# Tuning a nanobody against an archaeal winged helix protein

The target is an ArnR1-like winged helix-turn-helix domain-containing protein from Archaea, and the sequence used here may be one domain of it.

Target sequence: MKFESKEEIKATILYHLRRKKVIGGKHSHFDTLKKGFPSHLKKEVDKVAKQLVKEGFLITKPAGYGLQVFLNKQRLQEIEAFIHKVMGFKF

Starting nanobody (VHH): EVQLLESGGGLVQPGGSLRLSCAASGFLGYDYENSWVRQAPGKGPEWVSAIHPLDHEGDYADSVKGRFTISRDNSKNTLYLQMNSLRAEDTAVYYCAKHKARMQKIFEYRGQGTLVTVSS

A model of the two together, with the target as the first chain:
Amino acid sequence: MKFESKEEIKATILYHLRRKKVIGGKHSHFDTLKKGFPSHLKKEVDKVAKQLVKEGFLITKPAGYGLQVFLNKQRLQEIEAFIHKVMGFKF
Amino acid sequence: EVQLLESGGGLVQPGGSLRLSCAASGFLGYDYENSWVRQAPGKGPEWVSAIHPLDHEGDYADSVKGRFTISRDNSKNTLYLQMNSLRAEDTAVYYCAKHKARMQKIFEYRGQGTLVTVSS
């Protein structure tokens, strides 16, 4: 299996959250972002997810049962454009 | 190599129903996400629906939610799309796609498509 580029990992994270509508008021646990990736990529997925937080595409929220994450609703058009650029389809 | 074959398209009047099938040959494992993408004439591909083996229900584009239902028969290695209350804007070639969950491009494996025409 080929290694995924950083752009492909970013798009995959954003796509999964977008298809599940994890936007604004709906949250997912941060640790689930790497679920489904091969073991050798899970470290890189964590780095990419943190980069997406720093870039303002993901928002994190501390909670009693762990760190929560969701898509930044104010950046949704940019997120969908990026998914379109990398994955070749619109939502 | 995995091959996907879509079927079940055709000509239908507005308000009608169709059921699309996607038969897969070859083994992909249980962790592949299954999706439907459609392409209307002169337009780019549009995501329609997806279902992951870990999910109990599918996810849908807003334009089809409540009218389309995605399902999977693992024993037959077949993906379905039940399309109800069809509209003219649903006219498109429909493709099924399979990719590894959460890290693969949507079109990693894709069939040739099946044409759905909704016209009075």

The site on the target combines a basic stretch (Arg19, Lys20 and Lys21), the neighbouring helix residues Tyr15 and His16, and aromatic loop residues such as Phe37, Phe89 and Phe91. Numbering is sequential along each chain and follows no antibody scheme.

All structures here are predictions, and effects on binding are computed from them rather than measured. Each step makes one edit to the nanobody and compares it with the running best, initially the starting design.

## The CDRs around the target's Tyr15, Arg19 and aromatic loops

Step 1 changes Asp59 to Ala in CDR2, and the modelled interface deteriorates. Asp59 lies against the target's Arg19 and Lys20 and forms salt bridges with both. Alanine has neither the charge nor the reach for this, which probably explains why the variant cannot be placed reliably on the target. Asp59 stays.

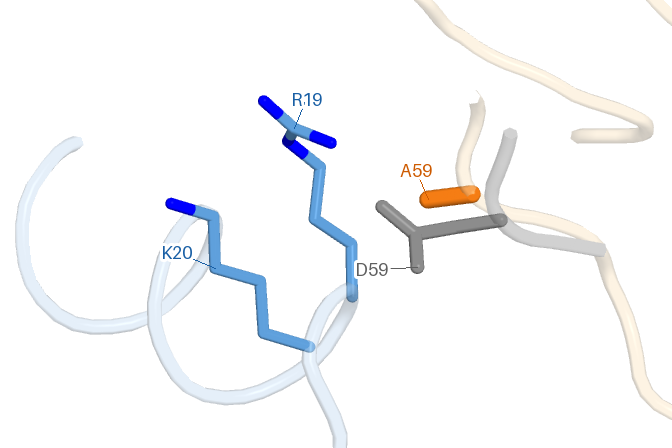
Asp59 to Ala beside the target's Arg19 and Lys20, with the old side chain gray, the new one orange and target residues blue. The close-ups each come from a single predicted structure, whose polar contacts are dashed; a bond that most other predictions lack is treated as absent in the text.

In step 2, Glu33 to Thr in CDR1 is predicted to be deleterious. The glutamate hydrogen-bonds to the target's Tyr15, forms a salt bridge with Arg19 and rests against both. With threonine, no dependable binding arrangement emerges. Its short, neutral side chain is probably unable to span these partners, and the edit is dropped.

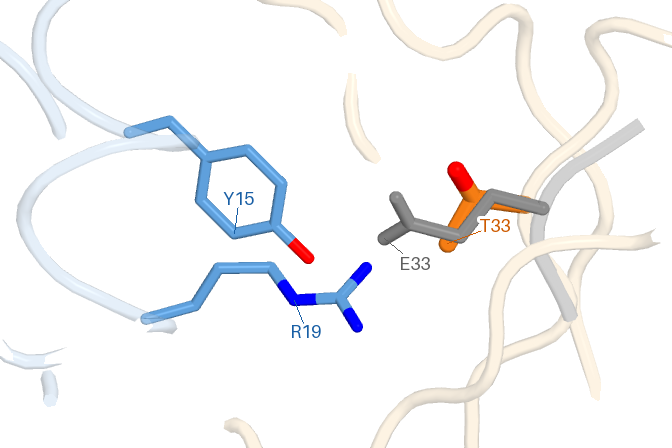
Glu33 to Thr, laid onto the earlier pose, with the target's Tyr15 and Arg19.

Step 3 takes Glu33 to His, and the modelled interaction gets weaker. Histidine is larger than threonine and can form hydrogen bonds, yet the nanobody's placement is again uncertain. A likely reason is that polarity alone cannot replace a negative charge opposite the target's Arg19. Glu33 is kept.

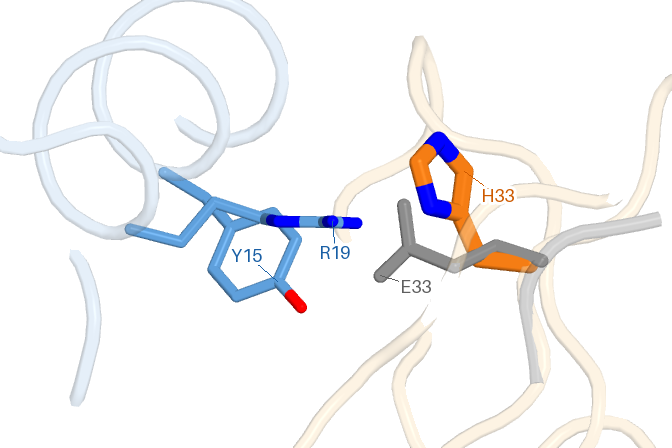
Glu33 to His on the earlier pose, next to the target's Tyr15 and Arg19.

Ile106 to Glu in CDR3, step 4, makes the modelled interface deteriorate. The isoleucine sits against the target's Phe89, whereas the variant has no well-defined pose. A carboxylate is costly to remove from water and is presumably a poor substitute in this nonpolar contact. The running best is unchanged.

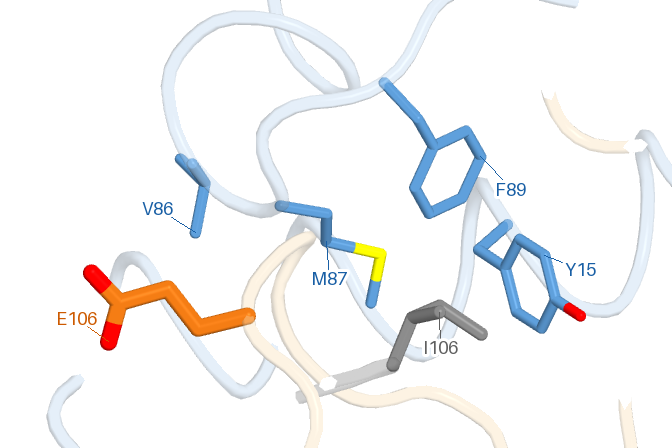
Ile106 to Glu on the earlier pose, with the target's Tyr15, Val86, Met87 and Phe89.

Step 5, Met103 to Phe in CDR3, is predicted to be neutral. Methionine leans on the target's Phe37, while phenylalanine only grazes Thr12. Giving up the Phe37 contact at no evident cost suggests that it contributes little here. Neutral edits are not carried forward, so Met103 remains.

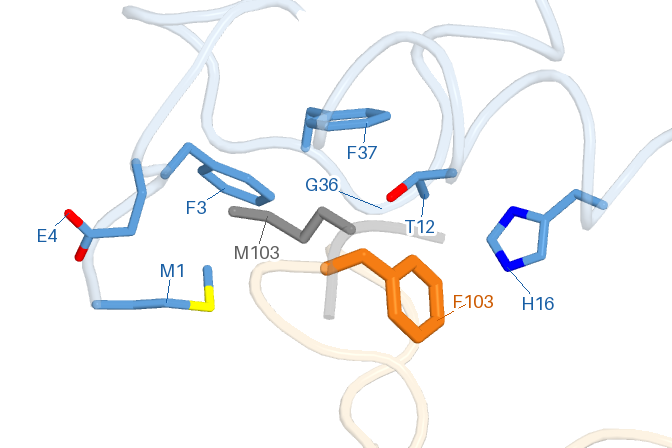
Met103 to Phe among target residues including Thr12, His16 and Phe37.

With Glu33 to Arg in step 6, the modelled interaction weakens. A positive charge replaces the partner of the target's Arg19, and the complex is no longer predicted with confidence. Repulsion may contribute, but the simplest reading of threonine, histidine and arginine together is that each lacks the carboxylate. Glu33 stays.

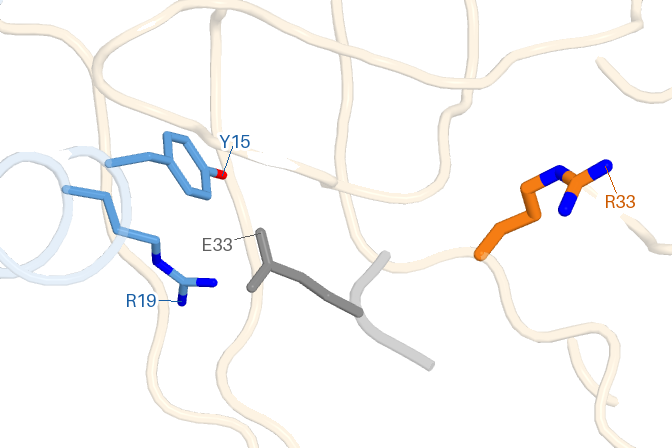
Arg in place of Glu33, overlaid on the earlier pose near the target's Tyr15 and Arg19.

Step 7 changes His99 to Lys in CDR3 and is predicted to be deleterious. The histidine only brushes the target's Tyr15, yet the variant has no trustworthy pose. So slight a contact does not explain the result, though the ring may help to shape the loop. The edit is discarded.

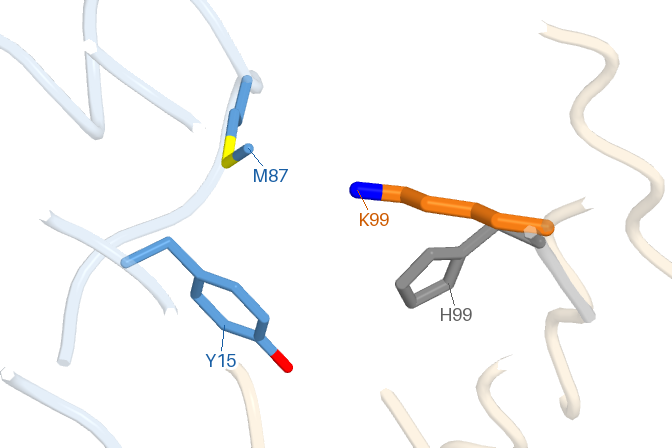
His99 to Lys on the earlier pose, with the target's Tyr15 and Met87.

After Phe107 to Asn in step 8, the modelled interface is about the same. This CDR3 phenylalanine has only marginal contact with the target's Met87, and asparagine has no consistent partner. The ring seems to add little to the interface in this pose. The running best keeps Phe107.

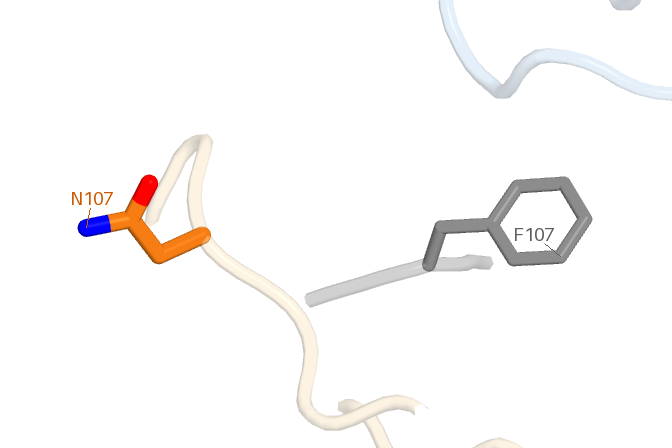
Phe107 to Asn, with the old binder laid onto the new pose and no target residue close enough to draw.

## CDR2 and the basic stretch

Step 9, Leu54 to Trp, is predicted to be neutral. Neither side chain makes a lasting contact with the target. Extra hydrophobic surface generally helps only when something buries it, and the tryptophan apparently finds no such partner. Leu54 is retained.

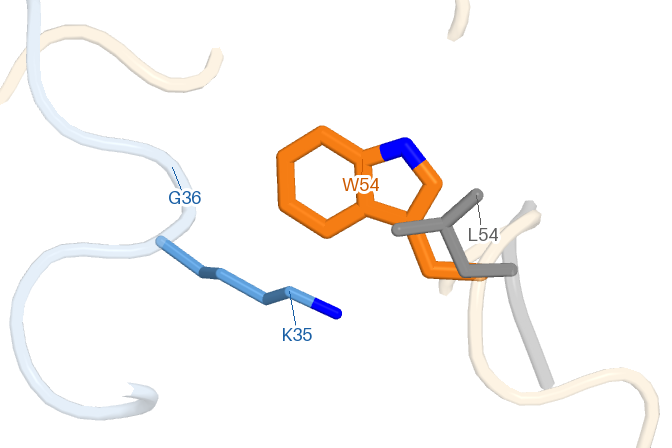
Leu54 to Trp near the target's Lys35 and Gly36.

In step 10, Asp59 to Leu makes the modelled interaction weaker. Leucine branches much as aspartate does but cannot form its salt bridges with the target's Arg19 and Lys20, and the variant's position is left unresolved. Taken with the alanine result, this suggests that bulk cannot stand in for charge. Asp59 stays.

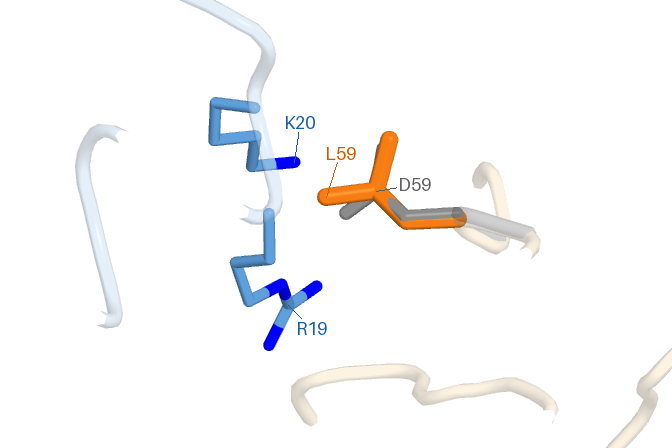
Asp59 to Leu on the earlier pose, beside the target's Arg19 and Lys20.

Step 11 changes His52 to Asn, and the modelled interface improves. Both residues merely skim the target's Arg19, and the nanobody's Asp55 loses its salt bridges to Arg19 and Lys20. The contacts therefore do not account for the gain, although a smaller side chain may be easier to accommodate. Asn52 becomes part of the running best.

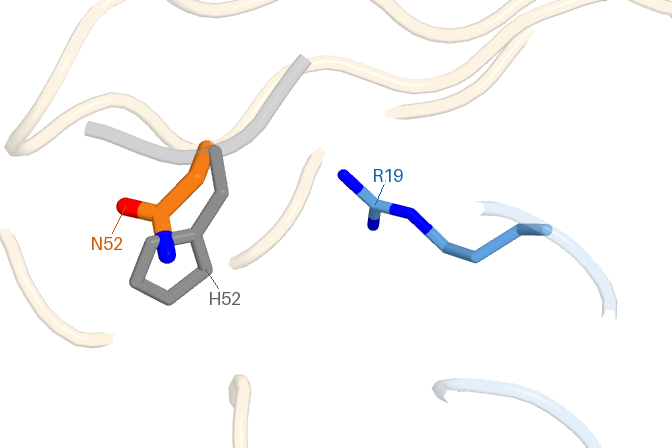
His52 to Asn next to the target's Arg19.

## CDR3 and CDR2 along the target's helices

With Glu108 to Ile in CDR3, step 12, the modelled interaction gets much stronger. Glutamate has no stable contact with the target, whereas isoleucine settles against its Met87, a well-matched pairing of nonpolar side chains.

The pose also shifts. The nanobody's Ala50 gains a backbone hydrogen bond to the target's Arg19, and Asp55 regains its salt bridges. The nanobody's Lys65 also no longer sits near the like charge of the target's Lys21. The benefit may come from both the new hydrophobic contact and this repositioning. The running best now carries Asn52 and Ile108.

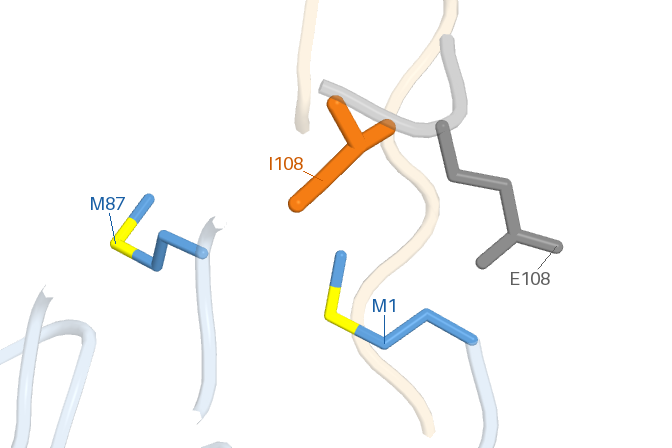
Glu108 to Ile with the target's Met1 and Met87, the old binder laid onto the new pose.

Step 13, Ile51 to Thr in CDR2, leaves the modelled interface essentially unchanged. Either residue makes only glancing contact with the target's Arg19, so the change in size and polarity probably has little to act on. Ile51 remains.

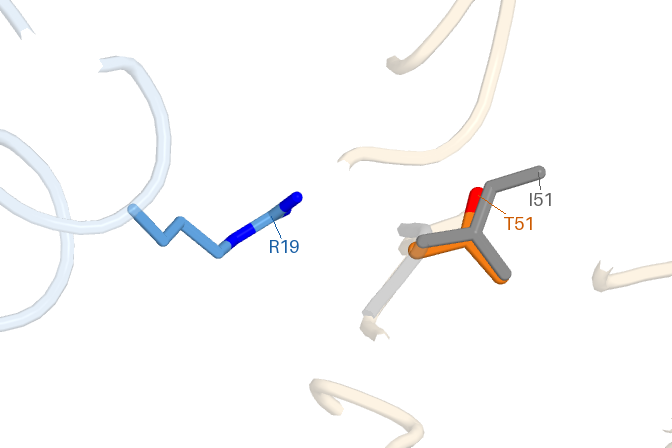
Ile51 to Thr near the target's Arg19.

Ala50 to Lys, step 14, is predicted to be strongly deleterious. This CDR2 alanine fits against the target's Arg19 and hydrogen-bonds to it through the backbone. With lysine, no reliable pose is found. A long, positive side chain could both crowd and repel the arginine, and this edit cannot separate the two effects. Ala50 is kept.

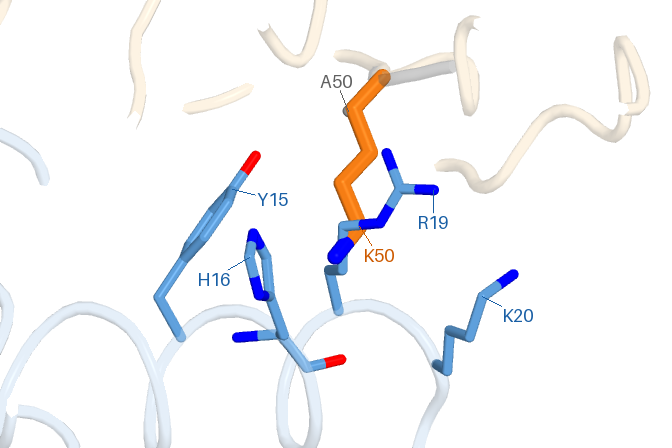
Ala50 to Lys on the earlier pose, with the target's Tyr15, His16, Arg19 and Lys20.

Step 15 takes Gln104 to Pro in CDR3, and the modelled interface deteriorates. Glutamine lightly touches the target's Ser5, Glu8, His40 and Leu41, while proline grazes Glu8, Ile9 and Thr12 in a shifted pose. The nanobody loses its backbone hydrogen bonds from Ala50 to the target's Arg19 and from Met103 to the target's His40. Its Ala101 leaves the target's Pro38, and its Lys65 again approaches the target's Lys21. Proline restricts the backbone, so it may force a less suitable loop shape. Gln104 stays.

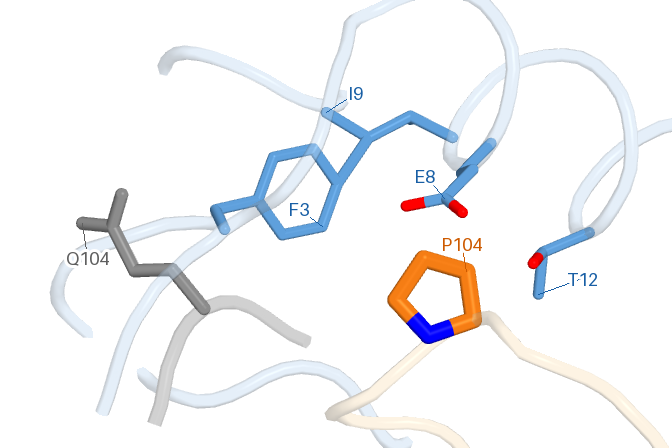
Gln104 to Pro with the target's Phe3, Glu8, Ile9 and Thr12, the old binder laid onto the new pose.

Step 16 applies Ile106 to Glu to the current running best, and the modelled interaction gets weaker. By now Ile106 lies against the target's Glu8 and forms a backbone hydrogen bond with it. Glutamate holds no steady contact, and the pose moves. The nanobody's Phe107 comes to rest on Glu8, but Ala50's hydrogen bond and Asp55's salt bridges disappear. As in step 4, lost nonpolar packing is a plausible cause, here perhaps compounded by repulsion from Glu8. Ile106 is retained.

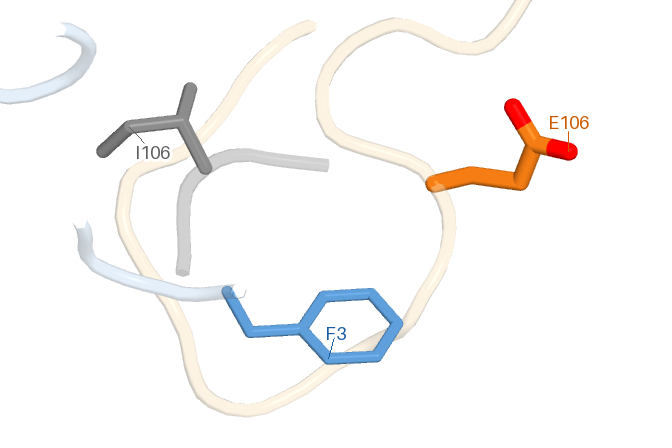
Ile106 to Glu with the target's Phe3, the old binder laid onto the new pose.

In step 17, Asp59 to Ile makes the modelled interface deteriorate sharply. Isoleucine still meets the target's Arg19, but the Lys20 contact and this position's salt bridges are gone. Arg19 also loses its packing and hydrogen bond with the nanobody's Ala50, and its salt bridge with Asp55. As with alanine and leucine, the missing carboxylate is the likely cause. Asp59 stays.

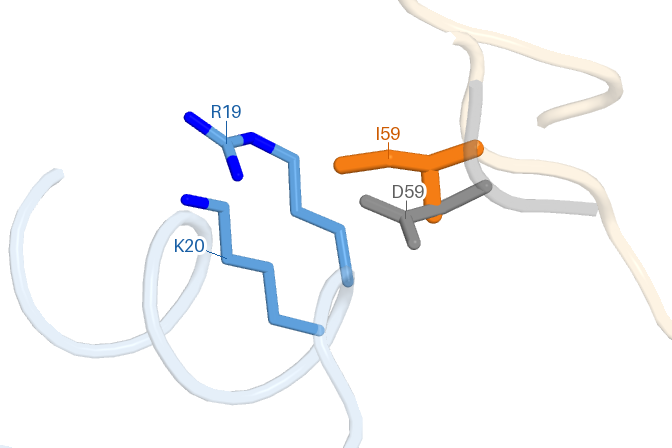
Asp59 to Ile facing the target's Arg19 and Lys20.

## The target's surface from Gly36 to Leu41

Step 18, Asp55 to Met in CDR2, is predicted to be beneficial. Salt bridges with the target's Arg19 and Lys20 give way to packing against Lys20 and Gly36. The nanobody's Asn52 now hydrogen-bonds to the backbone of that glycine, Leu54 rests against it, and Tyr32 meets the target's Pro38. In exchange, Ala50 loses its hydrogen bond, and the nanobody's His99 gives up packing with the target's Tyr15 and Met87.

Exposed salt bridges often yield little because water competes for both charges, so a flexible nonpolar side chain that lets the loop fit closely may be worth more. Met55 joins the running best.

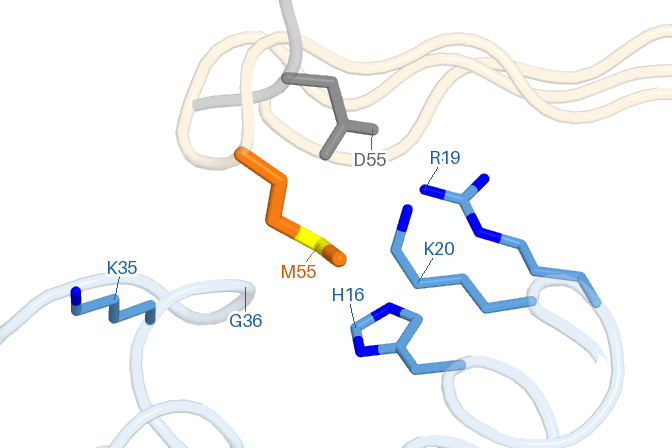
Asp55 to Met with target residues including Arg19, Lys20 and Gly36, the old binder laid onto the new pose.

With Ile106 to Ala in step 19, the modelled interaction becomes much weaker. Isoleucine now nestles among the target's Glu8, Ile9 and Leu41, with a backbone hydrogen bond to Glu8. Alanine keeps only the packing against Glu8. The pose shifts, undoing the contacts that the nanobody's Tyr32, Asn52 and Leu54 have just gained. This suggests that nonpolar bulk here helps to position the other loops too. Ile106 is kept.

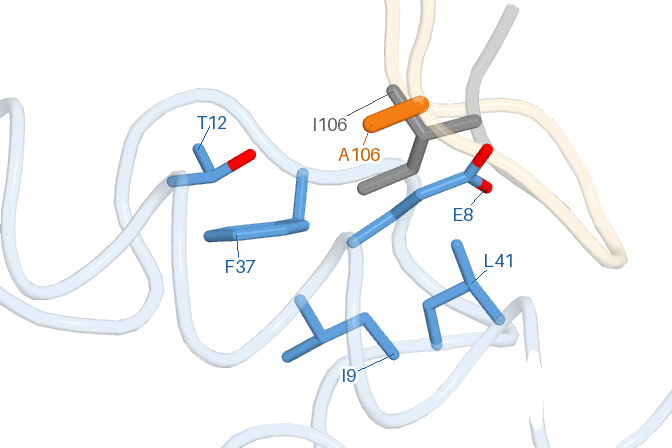
Ile106 to Ala among the target's Glu8, Ile9, Thr12, Phe37 and Leu41.

## The interface as a whole

The best design of the series combines His52 to Asn, Glu108 to Ile and Asp55 to Met. Its modelled interface is greatly improved over the start and is predicted with confidence.

Final sequence: EVQLLESGGGLVQPGGSLRLSCAASGFLGYDYENSWVRQAPGKGPEWVSAINPLMHEGDYADSVKGRFTISRDNSKNTLYLQMNSLRAEDTAVYYCAKHKARMQKIFIYRGQGTLVTVSS

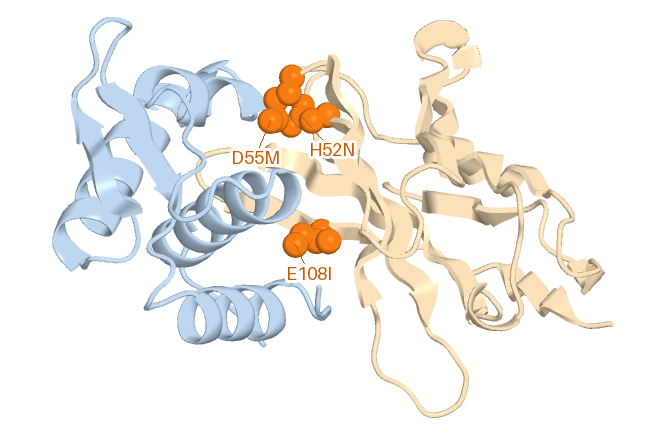
The whole final complex, with the target pale blue, the nanobody pale orange and side chains that differ from the start as orange spheres.

Against this target, the predictions favor acidic side chains at binder positions 33 and 59. Glu33 engages the target's Tyr15, His16 and Arg19, while Asp59 pairs with Arg19 and Lys20. Not every position near the basic stretch needs an acid, however. Methionine is preferred to aspartate at 55, alongside a small alanine at 50 and asparagine at 52.

In CDR3, the predictions favor sizeable nonpolar side chains at 106, against the target's Glu8, Ile9 and Leu41, and at 108, against Met87. Other modelled contacts are untested by any edit. The nanobody's Lys105 pairs with the target's Glu8, and its Asp62 with Lys21. Framework Trp47 lies against the target's Tyr15, Arg19, Phe89 and Phe91, and both it and Pro45 form backbone hydrogen bonds with the target's Lys90.

The predictions argue against removing the charge at binder position 33 or 59, placing lysine at 50 or 99, putting proline at 104, and making 106 small or acidic.